Client: What surface of the target does the binder cover?

Consultant: A patch of loops and neighboring helices on a DUF4325 domain-containing protein from Gammaproteobacteria. Every structure and outcome here is a computed prediction, not a laboratory measurement.

Client: The target sequence is: MIKTITIVNDFSQSPYGRNEDDVTPEEYKNTGKAFRETLLAPALRDKSNDKVIVVLTGYNRYGRSFLDEAFGGLIRKDGFTYQELLKRLEYKHDTVKSIVNLISERLVKAAKDLGQLPDEDI

The starting minibinder is: MNYKKEAKKLLAFIQKVQDPVAEKGMSPEAMDFFEDLDKIVRKLLKKKSVSKKEVIKVFIKVGTKMYKFAKEEEKNGNKNNIFEIILKVLQ

Predicted complex (target, then binder):
Amino acid sequence: MIKTITIVNDFSQSPYGRNEDDVTPEEYKNTGKAFRETLLAPALRDKSNDKVIVVLTGYNRYGRSFLDEAFGGLIRKDGFTYQELLKRLEYKHDTVKSIVNLISERLVKAAKDLGQLPDEDI
Amino acid sequence: MNYKKEAKKLLAFIQKVQDPVAEKGMSPEAMDFFEDLDKIVRKLLKKKSVSKKEVIKVFIKVGTKMYKFAKEEEKNGNKNNIFEIILKVLQ
């Protein structure tokens, strides 16, 4: 089964911030931590989902802090491996490719920090 | 007197400048820059009340950072046309 999560439809029309430290309590629902913990990680833990697709289209002002917590946090905090995410996670933005490239870079960085990838290619 | 409305207008201004830049594709440095500006103004908006001096200080800080960023983009040959975007938003 394929699970699709469209951030602006399924999560927030104003995604912002890493976690509780960046926002007021009312704004926590818009953070990368909230997105990861309530939607993205649960979808990936559901073994019936062979693939989870995150659609970032519809919003262009994603910050590095949001994306790093939402995606890099999967490896750093939720125990996913980079190799599992390569098989099961897809993310896209139809018009702003730099958002996609940053997510990829944050996943690689998290994987390297946790020893799942070498710091240099062998 | 509480100047939170003026601070909210500053946040909206930052976002209006950011939108056309983001549409062309932002570098990681540009993403960090706009996130930094947003944080500065949101820190002010977290306060119960905002004095006139506080709004003016933040406006100058944001304006100075925006000007420096626009000059750096020009120096590096970046084609985002930040000064033109700012002028459009001010209209």

Is the Q15D mutant a weaker or stronger partner for the target?

Consultant: Stronger, the prediction suggests. Gln15, on the binder's first helix, rests against the target's Arg61. Aspartate keeps that contact and adds a salt bridge, the likely source of the gain. The mutant becomes the incumbent, the design to beat.

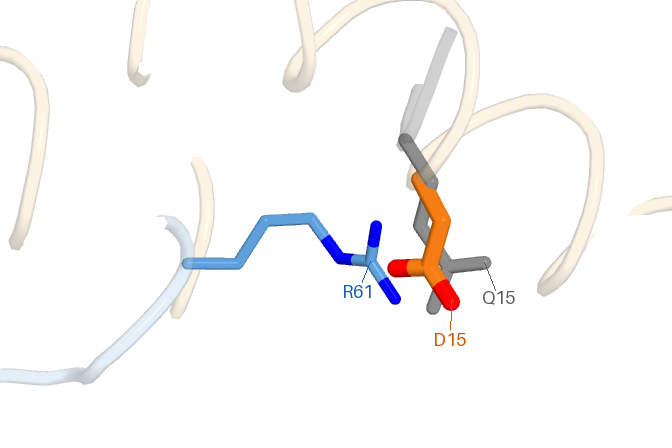
Q15D beside target Arg61, with the old side chain gray, the new one orange and target residues blue. These views use one predicted model apiece and draw its polar contacts as dashes; the discussion ignores those that don't recur across predictions.

Client: Does binding get worse or better with D15H?

Consultant: Worse, the model says. Histidine still touches the target's Arg61 but loses the salt bridge, which supports a role for negative charge here. Asp15 stays.

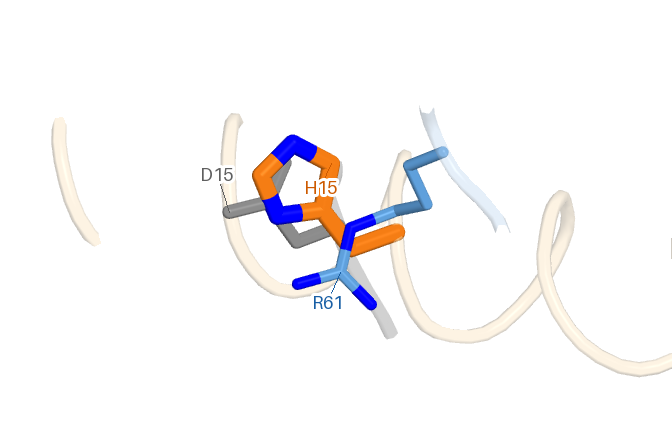
D15H beside target Arg61.

Client: In which direction do E23M and L45F together shift affinity?

Consultant: Downward; predicted affinity drops sharply. Both positions only graze the target, 23 near its Asn60 and Val96, 45 near its Thr24, and the hydrophobic replacements remain peripheral. Binder Met31 loses contact with target Gly63, but little else explains so large a fall.

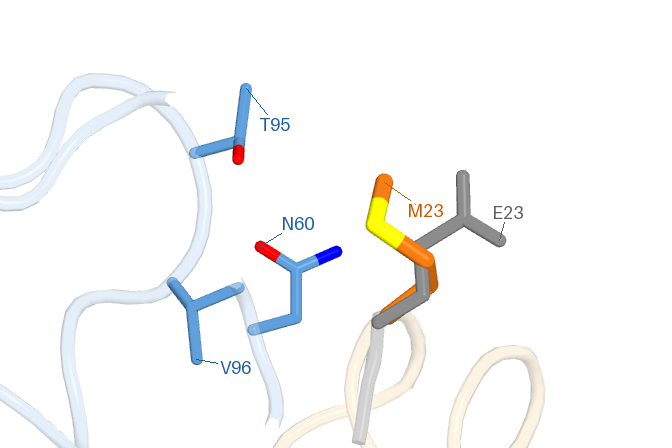
E23M near target Asn60, Thr95 and Val96.

Client: Is binding enhanced by D19F with P28A?

Consultant: No, it is predicted to be greatly diminished. Binder Asp19 forms a salt bridge with target Arg61, which phenylalanine merely brushes. Position 28 stays marginal to target Arg64. The lost bridge is the likelier cause, though the substitutions are not separated.

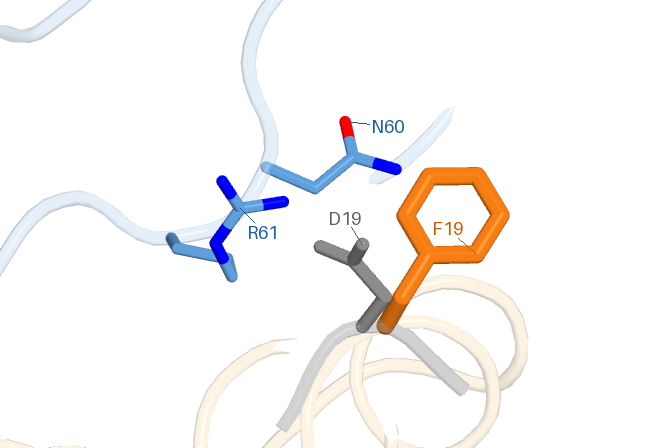
D19F near target Asn60 and Arg61.

Client: Does K39P with R42L make a weaker or stronger partner?

Consultant: Far weaker, by prediction, with no reliable placement on the target. On the binder's second helix, Lys39 skims target Tyr16, while Arg42 lies against that ring and pairs with target Glu27. Leucine cannot keep the charge pair, and proline may disrupt the helix.

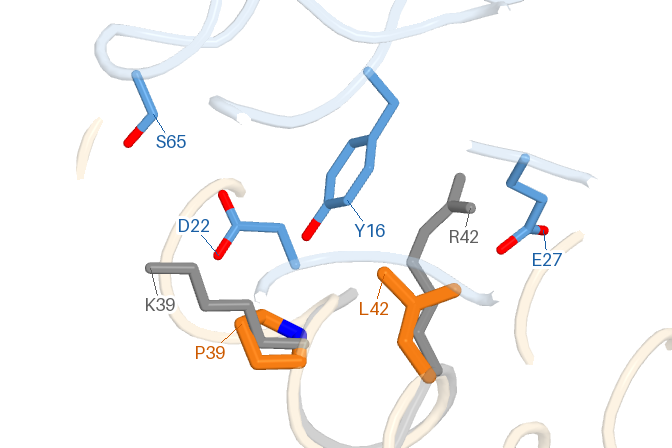
R42L and K39P, laid onto the earlier design's pose, near target Tyr16, Asp22, Glu27 and Ser65.

Client: Is binding worse or better with Q18M and M31F?

Consultant: Much worse, as modelled. Methionine preserves Gln18's contact with target Arg61. Binder Met31 sits against target Gly63 and Leu102; phenylalanine keeps Leu102 but trades Gly63 for Ser98 and Ile99. A rigid ring may fit less well, though either substitution could be responsible.

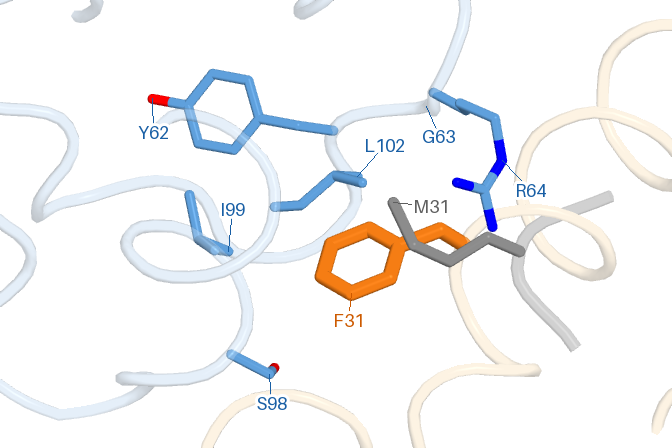
M31F among target Tyr62, Gly63, Arg64, Ser98, Ile99 and Leu102.

Client: Which way does Q18K with G25M move affinity?

Consultant: Steeply downward in the prediction, and the binding arrangement becomes uncertain. Lysine puts positive charge where Gln18 meets target Arg61. Gly25, at the fringe near target Val96 and Ser98, lies in a binder loop that may need its flexibility.

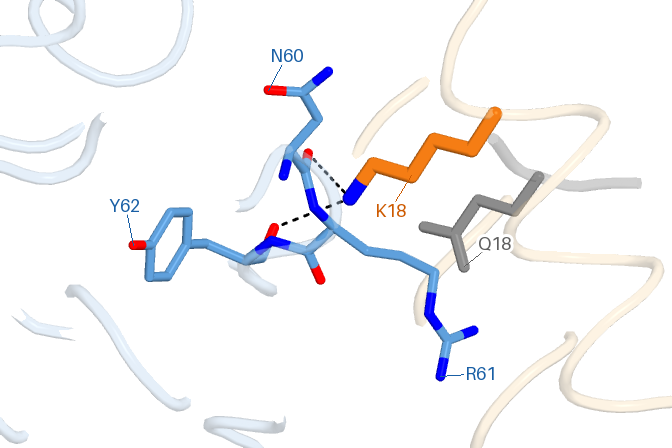
Q18K near target Asn60, Arg61 and Tyr62.

Client: Do D38M and K39N enhance binding?

Consultant: Yes, predicted binding is enhanced. Methionine keeps Asp38's contact with target Tyr16, and Asn39 hydrogen-bonds to that tyrosine, which lysine hardly reached. Binder Glu35 gains a backbone hydrogen bond to it too, and Arg42 settles against target Val23 and Glu27. The pair appears to seat the second helix better, and both enter the incumbent.

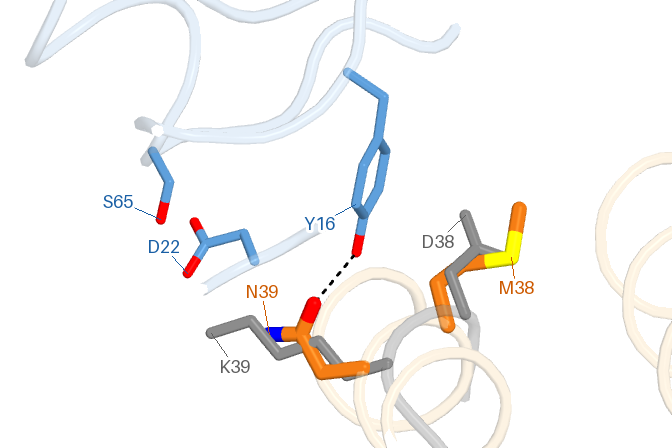
K39N and D38M near target Tyr16, Asp22 and Ser65.

Client: Is the A22E mutant a weaker or stronger partner?

Consultant: Much weaker, it appears from the model. Binder Ala22 nestles against target Asn60 and Arg61. Glutamate adds a hydrogen bond to the former and a salt bridge to the latter, but binder Asp15 and Asp19 no longer lie snugly against Arg61. The longer side chain may disturb a better arrangement.

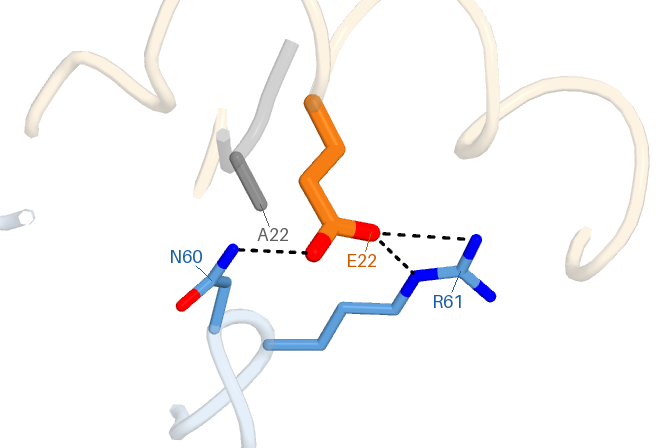
A22E beside target Asn60 and Arg61.

Client: Does binding get worse or better with R42D and L45F?

Consultant: Far worse, the prediction says, leaving no dependable docking. Aspartate replaces Arg42's long reach across target Tyr16 and Val23 with a charge that should repel target Glu27. Phe45, replacing a peripheral leucine, may contribute.

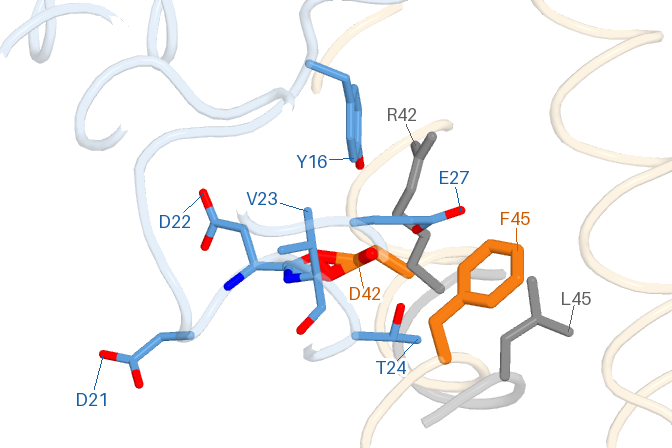
R42D and L45F near target Tyr16, Asp21, Asp22, Val23, Thr24 and Glu27.

Client: Where do Q18R and E23P take affinity?

Consultant: Down; the expected drop is large. Unlike Gln18, arginine hydrogen-bonds to the backbone of target Arg61, but it brings like charges together, and binder Asp15 loses its close fit there. Pro23 remains peripheral and may distort the first helix.

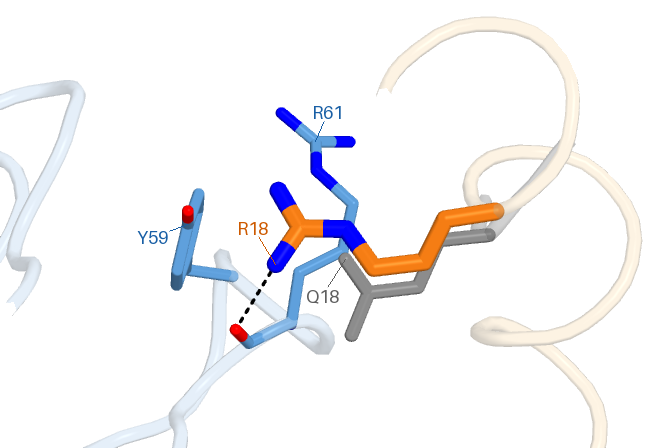
Q18R near target Tyr59 and Arg61.

Client: Is binding enhanced by A22F with L45W?

Consultant: No, it is greatly diminished in the model, which cannot settle on a complex. Phenylalanine probably crowds target Asn60 and Arg61 where alanine fits. Tryptophan also adds bulk where Leu45 skirts target Thr24.

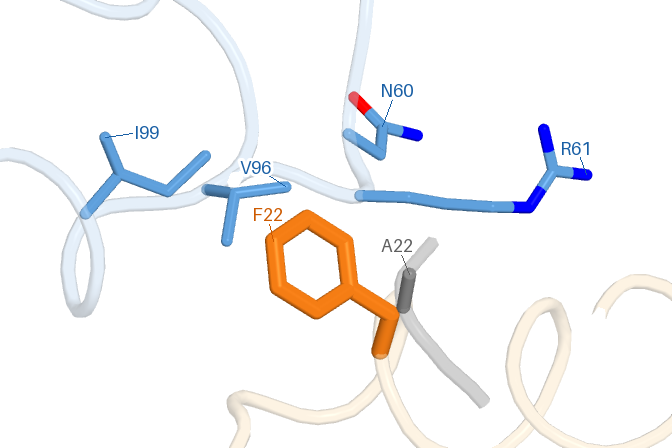
A22F near target Asn60, Arg61, Val96 and Ile99.

Client: Does E23K with M38S make a weaker or stronger partner?

Consultant: Stronger, as predicted. Like the residues they replace, Lys23 only grazes target Asn60 and Val96, and Ser38 touches target Tyr16. Binder Met31 gains contact with target Arg64, but the contacts do not clearly explain the improvement. Both substitutions join the incumbent.

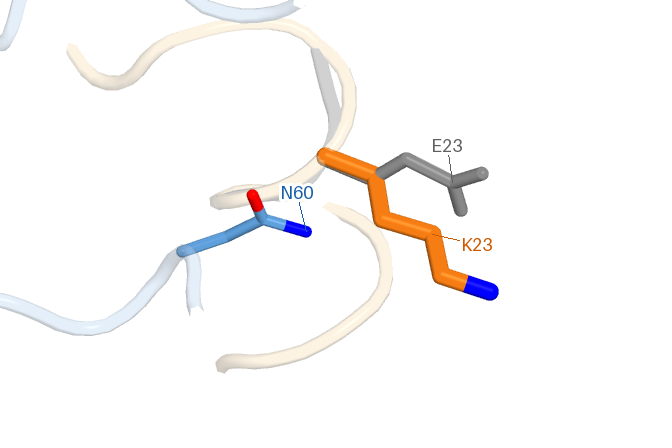
E23K near target Asn60.

Client: Is binding worse or better with A22G and R42L?

Consultant: Much worse, the model indicates, with no trustworthy binding position. Glycine removes Ala22's methyl group from beside target Asn60 and Arg61 and may loosen the helix. Leucine again forfeits Arg42's bridge to target Glu27.

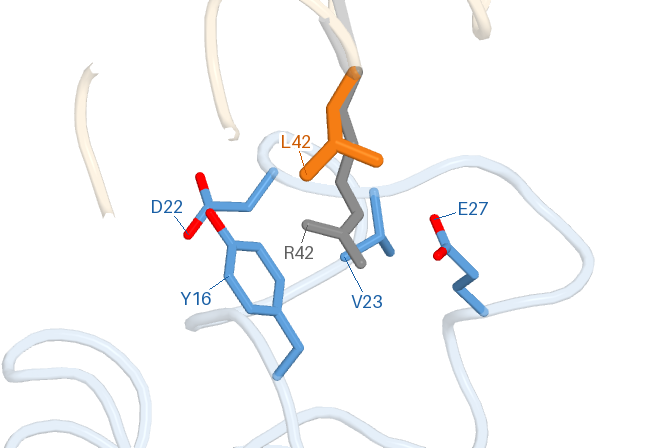
R42L, laid onto the earlier design's pose, near target Tyr16, Asp22, Val23 and Glu27.

Client: Which way do A22L and K46H shift affinity?

Consultant: Sharply downward by prediction, and the placement is unresolved. Leucine may overfill Ala22's space. Binder Lys46 lies along target Val23 and Thr24 and hydrogen-bonds to the backbone of Asp21, a reach histidine probably cannot match.

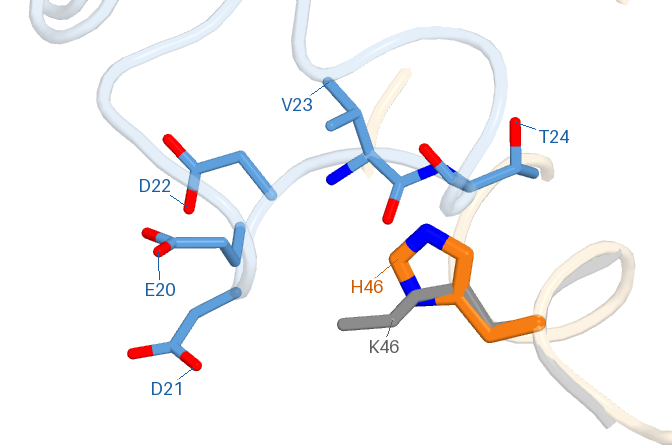
K46H, laid onto the earlier design's pose, near target Glu20, Asp21, Asp22, Val23 and Thr24.

Client: Do Q18W and P28Q enhance binding?

Consultant: No, predicted binding is essentially unaltered. Tryptophan keeps Gln18's contact with target Arg61 and reaches Tyr16. Unlike the marginal proline, Gln28 hydrogen-bonds to target Arg64 and Glu105 and touches Leu102. Binder Ala22 loses contact with Arg61, perhaps offsetting these additions. The incumbent stands.

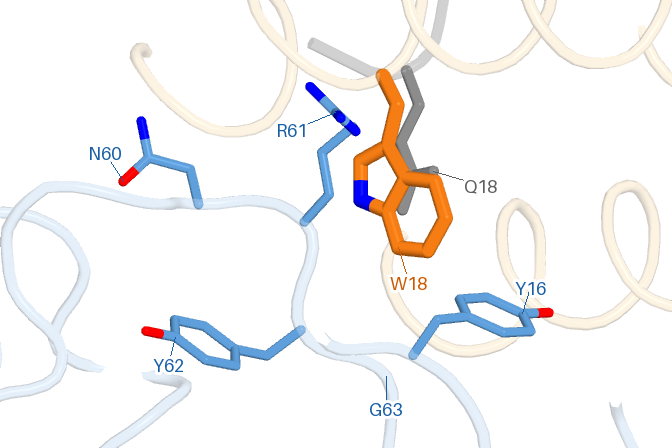
Q18W near target Tyr16, Asn60, Arg61, Tyr62 and Gly63.

Client: Is the A22H mutant a weaker or stronger partner?

Consultant: Far weaker, it appears, and no convincing complex is predicted. With histidine the only change, the likely explanation is too little room for a ring where alanine meets target Asn60 and Arg61.

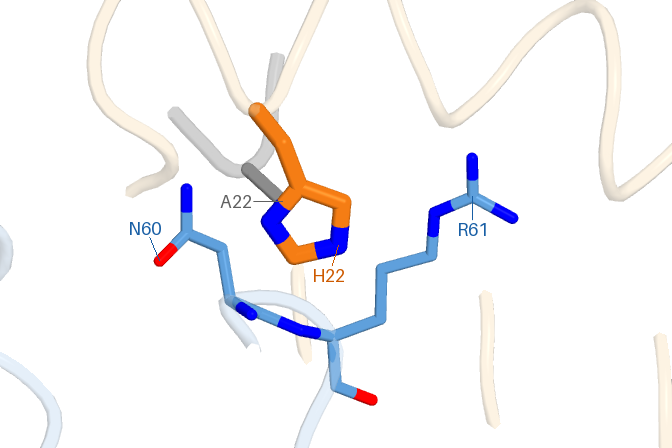
A22H near target Asn60 and Arg61.

Client: Which design is best overall?

Consultant: The incumbent carrying Q15D, E23K, D38S and K39N. It is predicted to bind far better than the start, with a confidently modelled interface.

Its sequence is: MNYKKEAKKLLAFIDKVQDPVAKKGMSPEAMDFFEDLSNIVRKLLKKKSVSKKEVIKVFIKVGTKMYKFAKEEEKNGNKNNIFEIILKVLQ

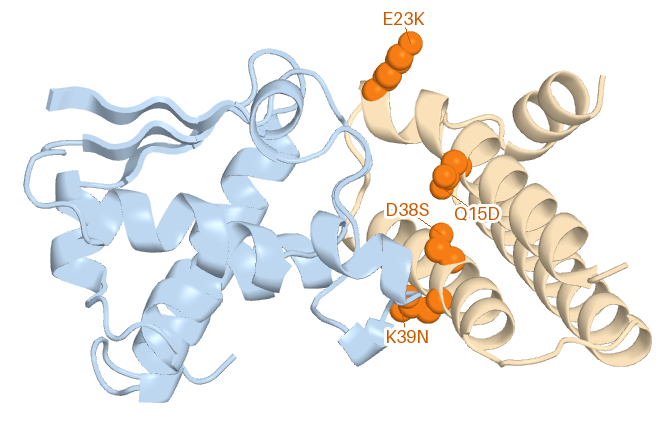
The final complex, target pale blue and binder pale orange, with side chains that differ from the start as orange spheres.

Client: What does this target want from a binder?

Consultant: On the first helix, the predictions favor aspartates at 15 and 19 pairing with target Arg61, a neutral residue at 18, and a small alanine at 22.

On the second, they favor flexible Met31 against target Gly63, Arg64 and Leu102, Asp32 pairing with Arg64, and Glu35 hydrogen-bonding to Ser65 and the nearby backbone, though 32 and 35 are never varied. Target Tyr16 is well served by Ser38 and a hydrogen-bonding Asn39. Long, positive Arg42 and Lys46 suit the target's stretch from Asp21 to Glu27.

The clearest thing to avoid is a larger side chain at 22. Paired substitutions also argue, less directly, against positive charge at 18, aromatics at 31 or 45, prolines within the helices, and giving up Asp19 or Arg42. Added contacts alone do not ensure better predicted binding.